Client: The target is a bacterial GIY-YIG domain-containing protein: MPNNERATAENLHHVYILKCSDGKSYTGCTNNLSNRLARHRKGQVHFTKSRLPVELITYITFNDKYKAYQFEKYLKSGSGRAFMNKRLI

The starting nanobody is: QVQLVESGGGPVEAGGSLRLSCAASGRNIDNYAIAWFRQAPGKEREFLSVLLWKFDIVSIADSVKGRFTMSRDPAKITVYLQMNGLKPEDTAVYYCAAVKIGSLRFFDSDEDFYDWGQGTQVTVSS

The two are predicted to dock like this:
Amino acid sequence: MPNNERATAENLHHVYILKCSDGKSYTGCTNNLSNRLARHRKGQVHFTKSRLPVELITYITFNDKYKAYQFEKYLKSGSGRAFMNKRLI
Amino acid sequence: QVQLVESGGGPVEAGGSLRLSCAASGRNIDNYAIAWFRQAPGKEREFLSVLLWKFDIVSIADSVKGRFTMSRDPAKITVYLQMNGLKPEDTAVYYCAAVKIGSLRFFDSDEDFYDWGQGTQVTVSS
């Protein structure tokens, strides 16, 4: 029987965007999107707990964690927010 | 300055496909956004798609989503616009344009882009 080494979801990193109750977005990065969204919805994430409910607008998946972190940082900059508002949400 | 050269335009029958190329040169484009626009006769320049080079992230305009895709070849420093299911209303001059990603403000406006190619004509016959 061949030993299959499969890529796991933990090798992928997701940069995600939420719409919060204040009408503004929240940007995050995670290797487990389902778990991270559950924690947001349970009020277990400090930055969003006072801004519930939250809605996932979109996410982008990277197979390189360094690029995922750089893209999250870009989306939090002035130009990145402009890109996000025009093309991602 | 980034220098941009489009190619791959020409006549095509309705329902057909074309792939446009835009070769970039002149400097490292890692921190650039490269976009496709088109301009039909008598119309304003229309945004089609943008690629953020460093991230390999593409956004396609709703008007052509499902028919057009954008990609890159890092070895050739080239972006592509794959156009499928072409219609006579796709007849236009197609342009690529570039700008540093830190300078983008509107993304779907030609005002954001400083470096432009010469354009390549696409003519779709019925």
């Amino acid at each position: 029987m061949p030993n299959n080494e499969r890529a796991t979801a933990e090798n992928l990193h997701h940069v995600y965007i939420l719409k919060c109750s204040d009408g503004k977005s929240y940007t995050g990065c995670t290797n487990n999107l389902s778990n991270r969204l559950a924690r947001h919805r349970k009020g277990q994430v400090h930055f969003t707990k006072s801004r519930l409910p939250v809605e996932l607008i979109t996410y982008i998946t990277f197979n390189d964690k360094y690029k995922a972190y750089q893209f999250e940082k870009y989306l939090k900059s002035g130009s990145g927010r402009a890109f996000m508002n025009k093309r991602l949400i | 300055q980034v220098q941009l050269v489009e190619s791959g335009g020409g006549p095509v029958e309705a329902g057909g496909s074309l792939r446009l190329s835009c070769a970039a040169s002149g400097r490292n484009i890692d921190n650039y956004a490269i976009a496709w626009f088109r301009q039909a006769p008598g119309k304003e320049r229309e945004f089609l798609s943008v690629l953020l080079w460093k991230f390999d992230i593409v956004s396609i305009a709703d008007s052509v989503k499902g028919r057009f895709t954008m990609s890159r070849d890092p070895a050739k420093i080239t972006v592509y616009l794959q156009m499928n299911g072409l219609k006579p209303e796709d007849t236009a001059v197609y342009y690529c344009a570039a700008v540093k990603i830190g300078s983008l403000r509107f993304f779907d406006s030609d005002e954001d882009f400083y470096d432009w190619g010469q354009g390549t004509q696409v003519t779709v016959s019925s």

Consultant: Every structure and every shift in binding discussed here is a prediction, not a measurement.

Client: Numbering each chain sequentially, the first step is F107H in the binder's CDR3. What happens?

Consultant: Predicted affinity decreases. F107 lies against target F83, and with histidine there is no reliable binding pose. A more polar ring probably suits that hydrophobic partner less well. The starting design remains the parent, the one we build on.

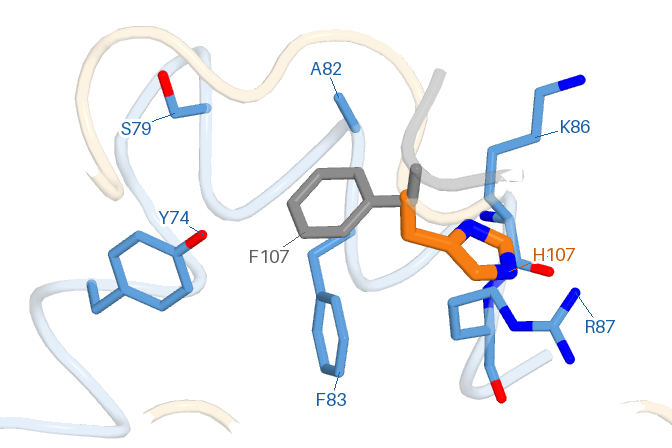
F107H is overlaid on the parent's pose near target F83, K86 and R87, with the old side chain gray, the new one orange and target residues blue. In every panel, a dashed line is a polar contact in that particular model; a bond that most other predictions lack is treated as absent in the text.

Client: What about F55L in CDR2 with L104W in CDR3?

Consultant: That scores below the parent. F55 nestles against target Q70, F71 and Y74, while L104 only grazes target S79 and A82. The variant's placement is uncertain, and either the lost ring or the added bulk could be responsible.

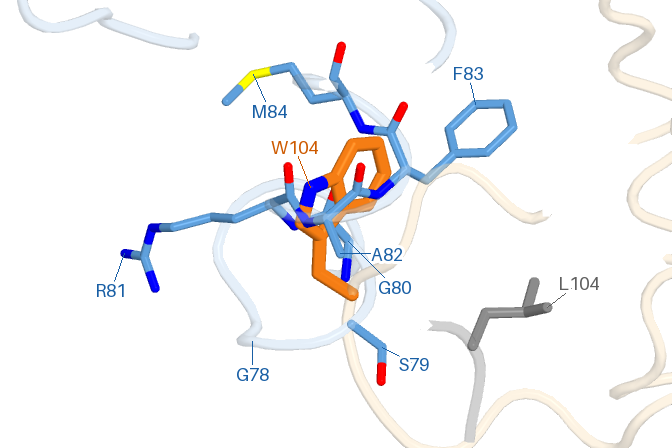
L104W is shown on the parent's pose near target S79, A82 and F83.

Client: And L52H with F55S, both in CDR2?

Consultant: A predicted loss. L52 rests on target F83, so both swaps put polar groups where hydrophobic ones meet the target's aromatic rings. That may be why no convincing complex emerges.

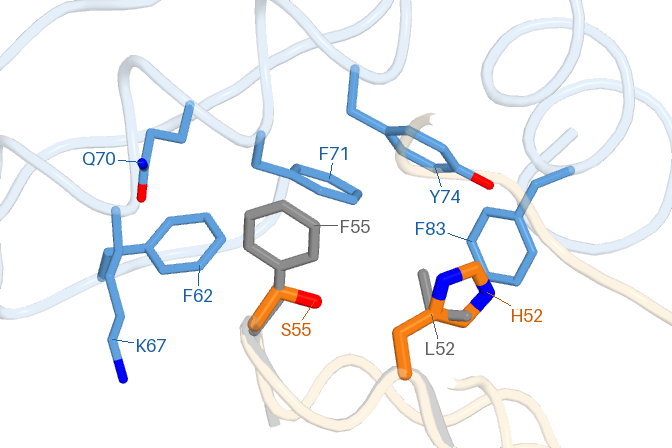
L52H and F55S are overlaid on the parent's pose near target F71, Y74 and F83.

Client: How does F55V fare with D108T in CDR3?

Consultant: It is a poorer predicted binder, with no settled pose. Valine lacks the reach of F55's ring, and threonine cannot keep D108's salt bridge to target K86. Their effects cannot be separated here.

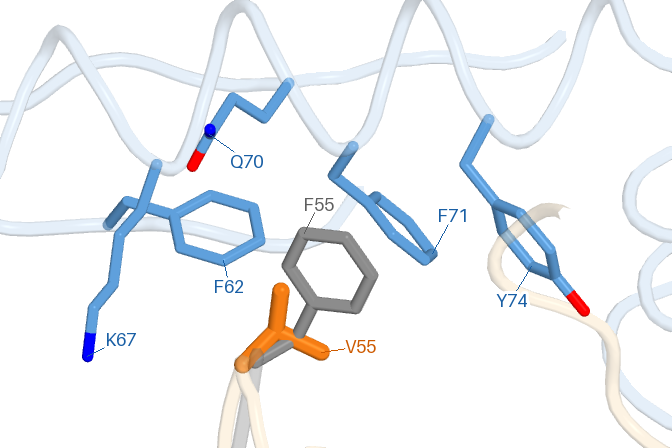
F55V appears on the parent's pose beside target Q70, F71 and Y74.

Client: Suppose we combine S59Y in CDR2 with F107V?

Consultant: The modelled interface deteriorates, leaving no dependable pose. The small S59 hydrogen-bonds to target R87, where tyrosine may be too large, and valine probably covers target F83 less well than F107 does.

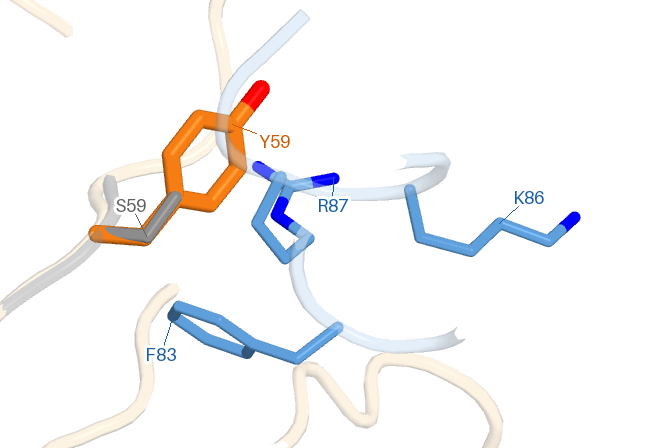
S59Y is placed on the parent's pose near target F83, K86 and R87.

Client: What does F55Q do alone?

Consultant: It scores below the parent and cannot be placed with confidence. This step isolates position 55: glutamine is polar and flexible, which suggests that target F71 and Y74 prefer a flat, hydrophobic neighbour.

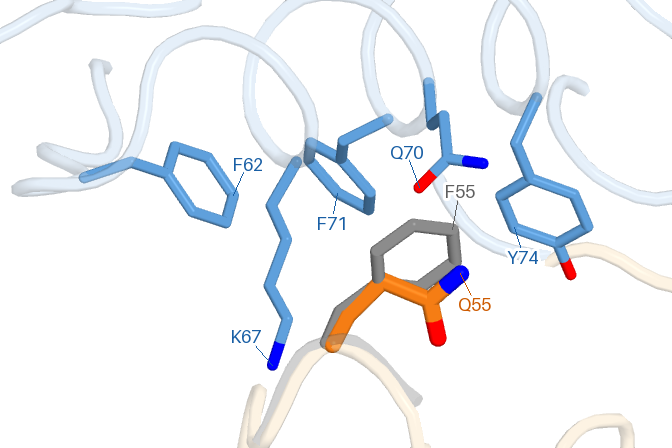
F55Q is overlaid on the parent's pose beside target Q70, F71 and Y74.

Client: And the CDR2 pair K54R and S59Q?

Consultant: Predicted affinity decreases. K54 only brushes target K67 and Q70, and arginine keeps its charge. Glutamine may be too long to reproduce serine's hydrogen bond to target R87, but without a trustworthy pose that is conjecture.

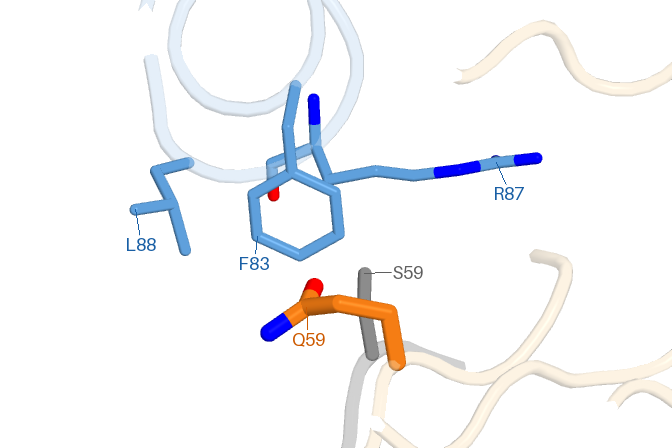
S59Q is shown with target F83, R87 and L88.

Client: What comes of L52V with G102E in CDR3?

Consultant: A predicted loss, with no clear binding mode. Valine shortens a side chain that reaches target F83, while glutamate adds bulk and charge where glycine skims target S79. Either could hurt.

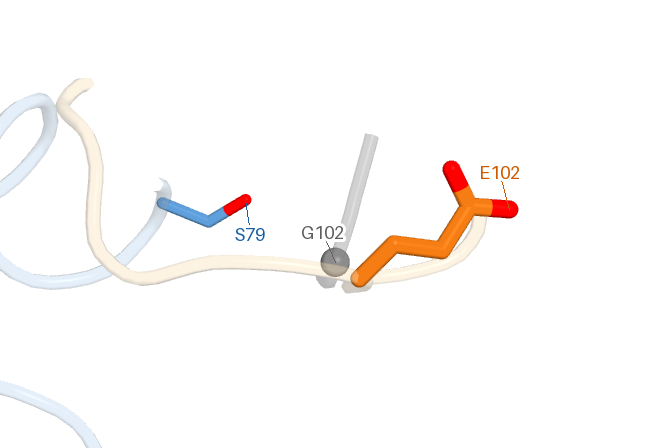
G102E appears on the parent's pose next to target S79.

Client: How about S109P in CDR3?

Consultant: A large predicted gain, and this becomes the parent. Neither serine nor proline makes a steady target contact. Elsewhere, binder L52 gains packing against target Y74, and binder F107 against target K86. The hydrogen bonds from binder S59 and I60 to target R87 disappear, as does D108's salt bridge. Proline restricts the backbone and may hold the loop in a favorable shape, though the contacts alone don't explain so large a change.

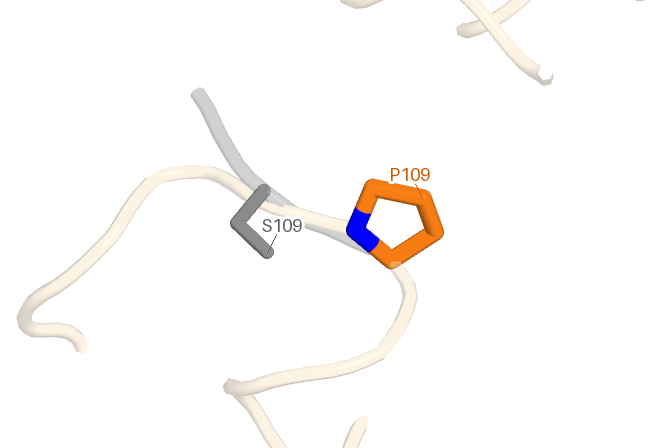
S109P is shown with the old binder laid onto the new pose and no target residue close enough to draw.

Client: What does L104E do to this parent?

Consultant: Predicted affinity decreases sharply, and no reliable pose remains. Leucine has only glancing contact with target S79 and A82, but a carboxylate there may have to shed water without finding a compensating partner.

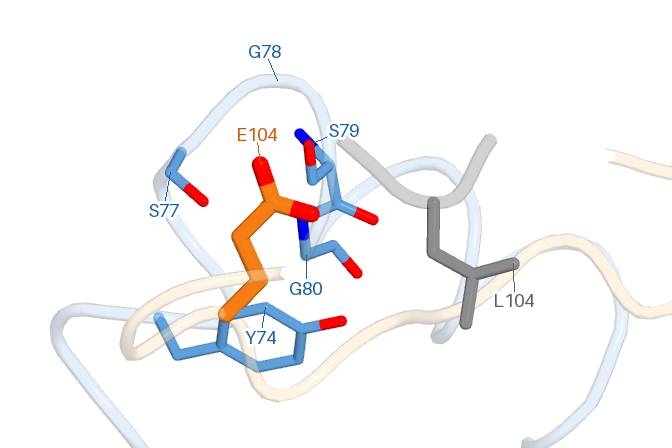
L104E is overlaid on the parent's pose near target Y74, G78 and S79.

Client: And I57V in CDR2 with E111K in CDR3?

Consultant: The modelled interface improves, so both swaps are carried forward. The smaller valine keeps isoleucine's hydrophobic contacts with target I60, F62 and F71, though here it lets go of F83. Position 111 reverses charge with no steady target contact before or after. The contacts don't account for the gain, and neither swap can take the credit alone.

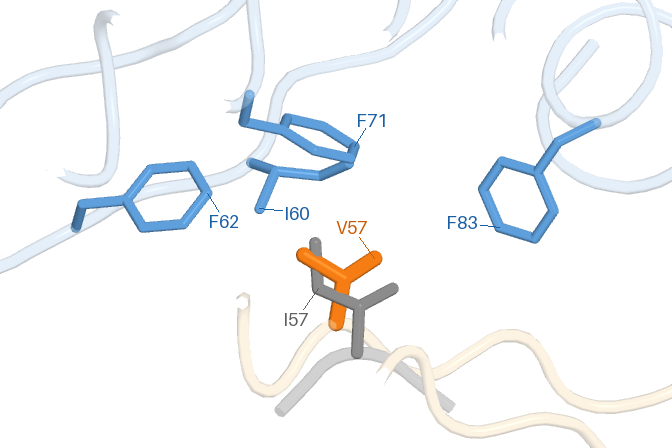
I57V is shown among target I60, F62, F71 and F83.

Client: What about L52W with I101K in CDR3?

Consultant: That is a far poorer predicted binder, lacking a credible pose. L52 fits against target Y74 and F83, and I101 meets Y74 through both packing and a backbone hydrogen bond. Tryptophan may crowd this aromatic patch, while lysine brings a charge to it.

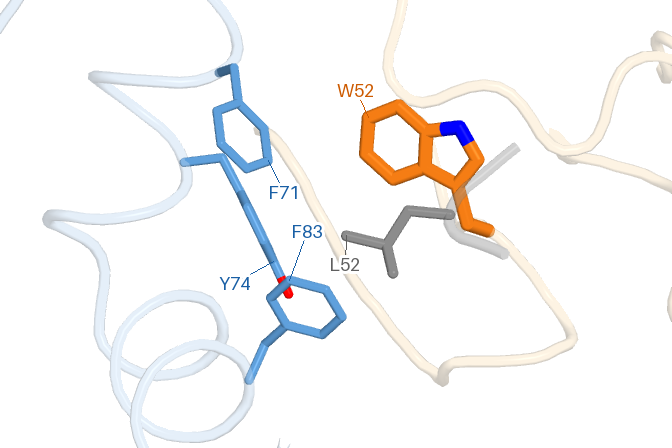
L52W is shown with target F71, Y74 and F83.

Client: And if L52W is paired with L104T?

Consultant: It scores far below the parent, with its placement unresolved. In the parent, L104's backbone hydrogen-bonds to target S79, and a branched threonine might disturb that geometry. Two large losses now share L52W, which casts suspicion on it without isolating it.

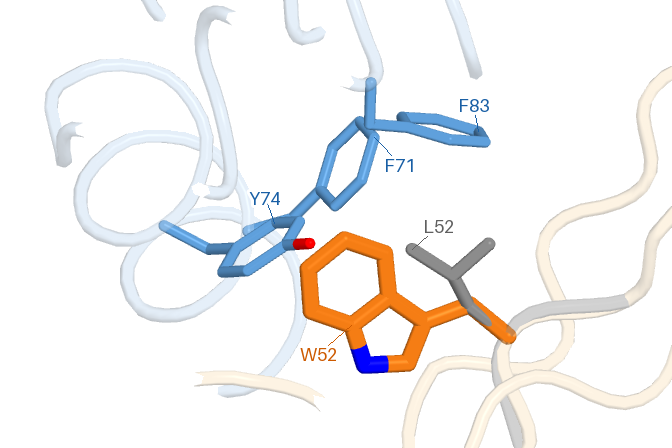
L52W is laid onto the parent's pose beside target F71, Y74 and F83.

Client: How does K54L fare?

Consultant: Predicted affinity is essentially unchanged, and the parent keeps lysine. Leucine, like lysine, just grazes target K67 and Q70, so the charge at this peripheral position seems to matter little.

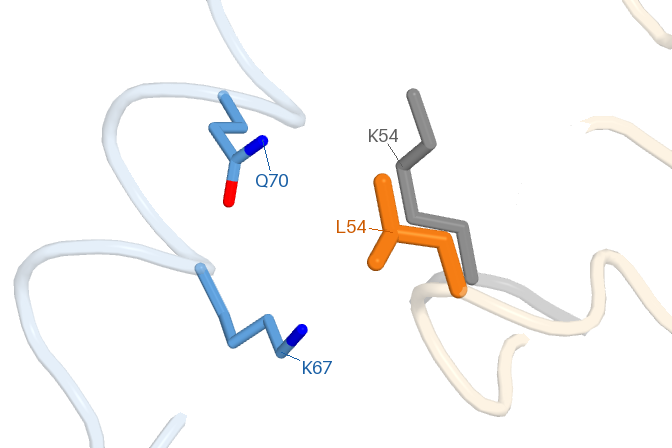
K54L is shown near target K67 and Q70.

Client: What follows from V50E in CDR2 with F107W?

Consultant: A large predicted loss, with no well-defined complex. V50 lightly touches target F83 and R87, and F107 now lies against target F83, K86 and R87. Despite the nearby arginine, glutamate may be too buried, or tryptophan may be too big for the space.

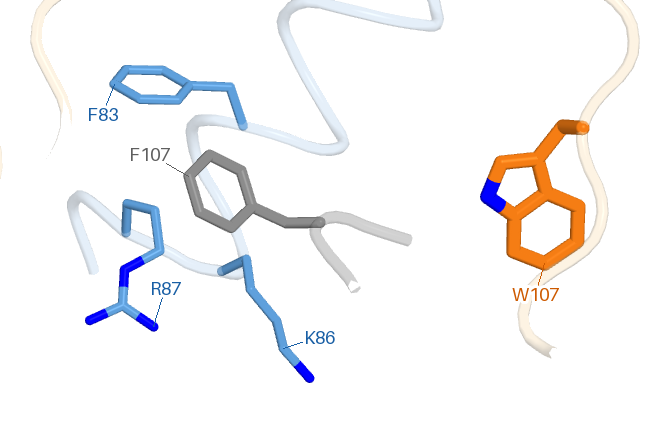
F107W is overlaid on the parent's pose near target F83, K86 and R87.

Client: And S103N in CDR3?

Consultant: Predicted affinity increases, making this the parent. Serine brushes target S79, whereas asparagine has no steady contact. Around it, the backbone hydrogen bond to S79 passes from binder G102 to I101, and binder R105 settles against target G78 and S79. The benefit therefore looks indirect, perhaps a reseating of the loop.

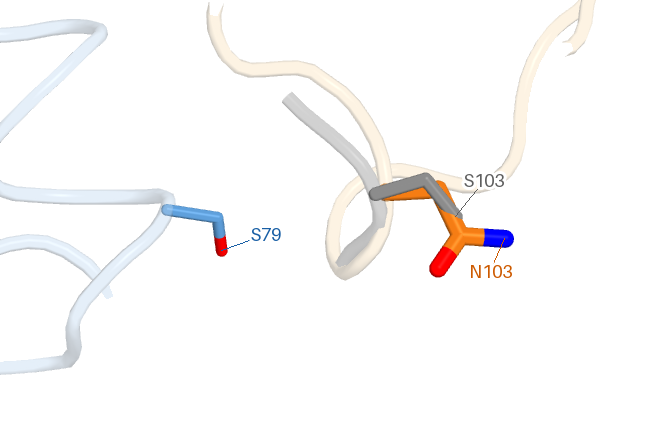
S103N is shown beside target S79.

Client: What does F107H do in this background?

Consultant: The modelled interface deteriorates. Phenylalanine's packing against target F83, K86 and R87 gives way to no steady contact for histidine. Binder F55 also loses target F62, and binder R105 loses target G78, although I101 gains a backbone hydrogen bond to target Y74. Again, the site appears to prefer the less polar ring.

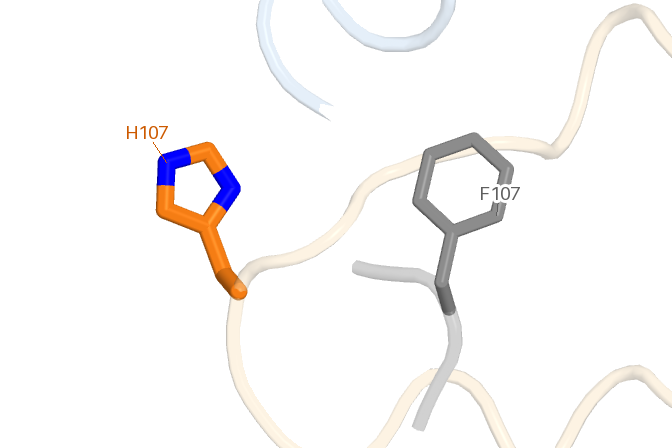
F107H is shown with the old binder laid onto the new pose and no target residue near enough to draw.

Client: And L104E on the present parent?

Consultant: It scores far below it, with no dependable pose. L104 only skims target S79, so lost packing hardly explains this. The same outcome in two backgrounds suggests that this part of the loop tolerates an acidic side chain poorly.

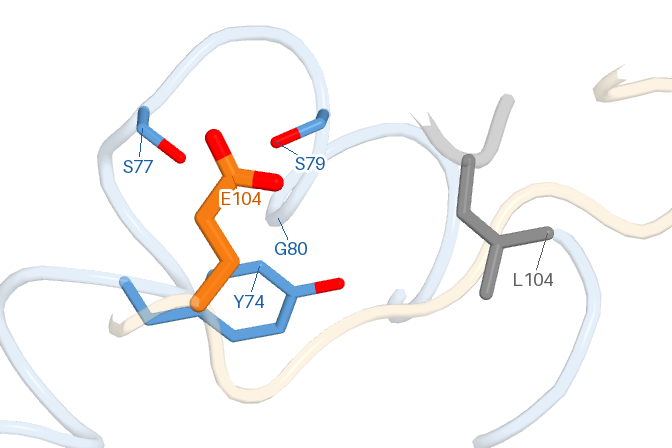
L104E appears on the parent's pose near target Y74, S77, S79 and G80.

Client: What about I101T?

Consultant: A predicted loss. Threonine keeps both the packing against target Y74 and the backbone hydrogen bond to target S79. Binder L104 gains a backbone hydrogen bond to S79, while binder R105 stops packing there. A smaller, more polar side chain may cover the tyrosine less effectively, even though the contact survives.

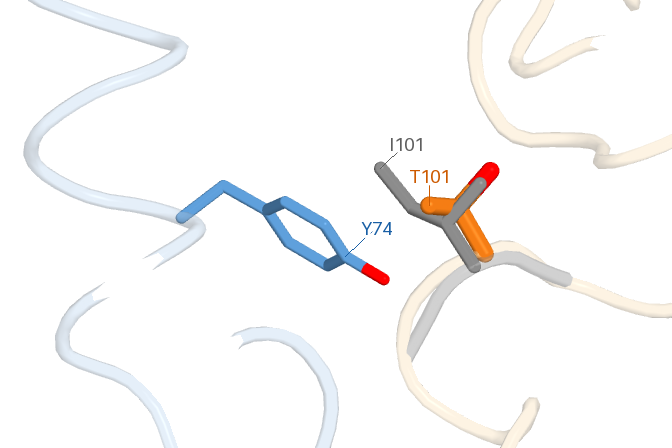
I101T is shown against target Y74.

Client: Which design comes out best overall?

Consultant: The one carrying I57V, S103N, S109P and E111K. It is a far better predicted binder than the start, and its interface is modelled with confidence: QVQLVESGGGPVEAGGSLRLSCAASGRNIDNYAIAWFRQAPGKEREFLSVLLWKFDVVSIADSVKGRFTMSRDPAKITVYLQMNGLKPEDTAVYYCAAVKIGNLRFFDPDKDFYDWGQGTQVTVSS

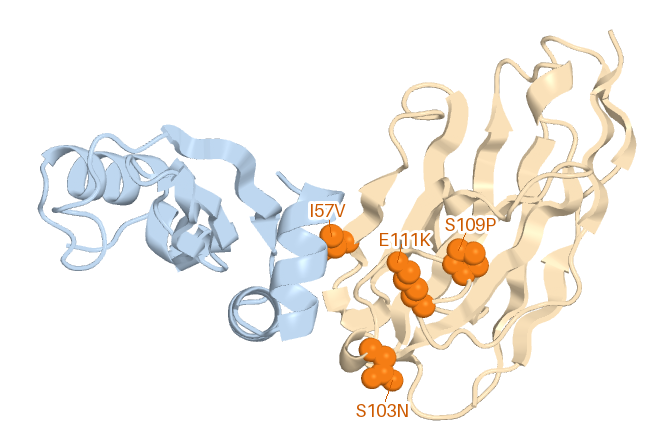
The whole final complex shows the target in pale blue and the binder in pale orange, with side chains that differ from the start as orange spheres.

Client: So what does this target want from a binder?

Consultant: The predictions favor well-fitted hydrophobic side chains over its aromatic surface. In CDR2, L52 meets target Y74 and F83, F55 covers target F62, Q70, F71 and Y74, and V57 reaches target I60, F62, F71 and, in the final model, F83. In CDR3, they favor isoleucine at 101 against target Y74, and phenylalanine at 107 along the helical target residues F83, K86 and R87.

Polar contacts complete the site. Target R87 rests against framework F47 and, in the final model, again hydrogen-bonds to the binder's small S59 and I60 backbone. Target S79 takes a hydrogen bond from I101's backbone, with binder R105 packed alongside. Proline at 109 and asparagine at 103 are favored without steady contacts of their own, probably through loop shape.

The clearest things to avoid, by these predictions, are glutamate at binder position 104 and the more polar swaps F55Q, I101T and F107H. Tryptophan at 52 or 107 and larger residues at 59 also look unfavorable, though that evidence comes only from paired swaps.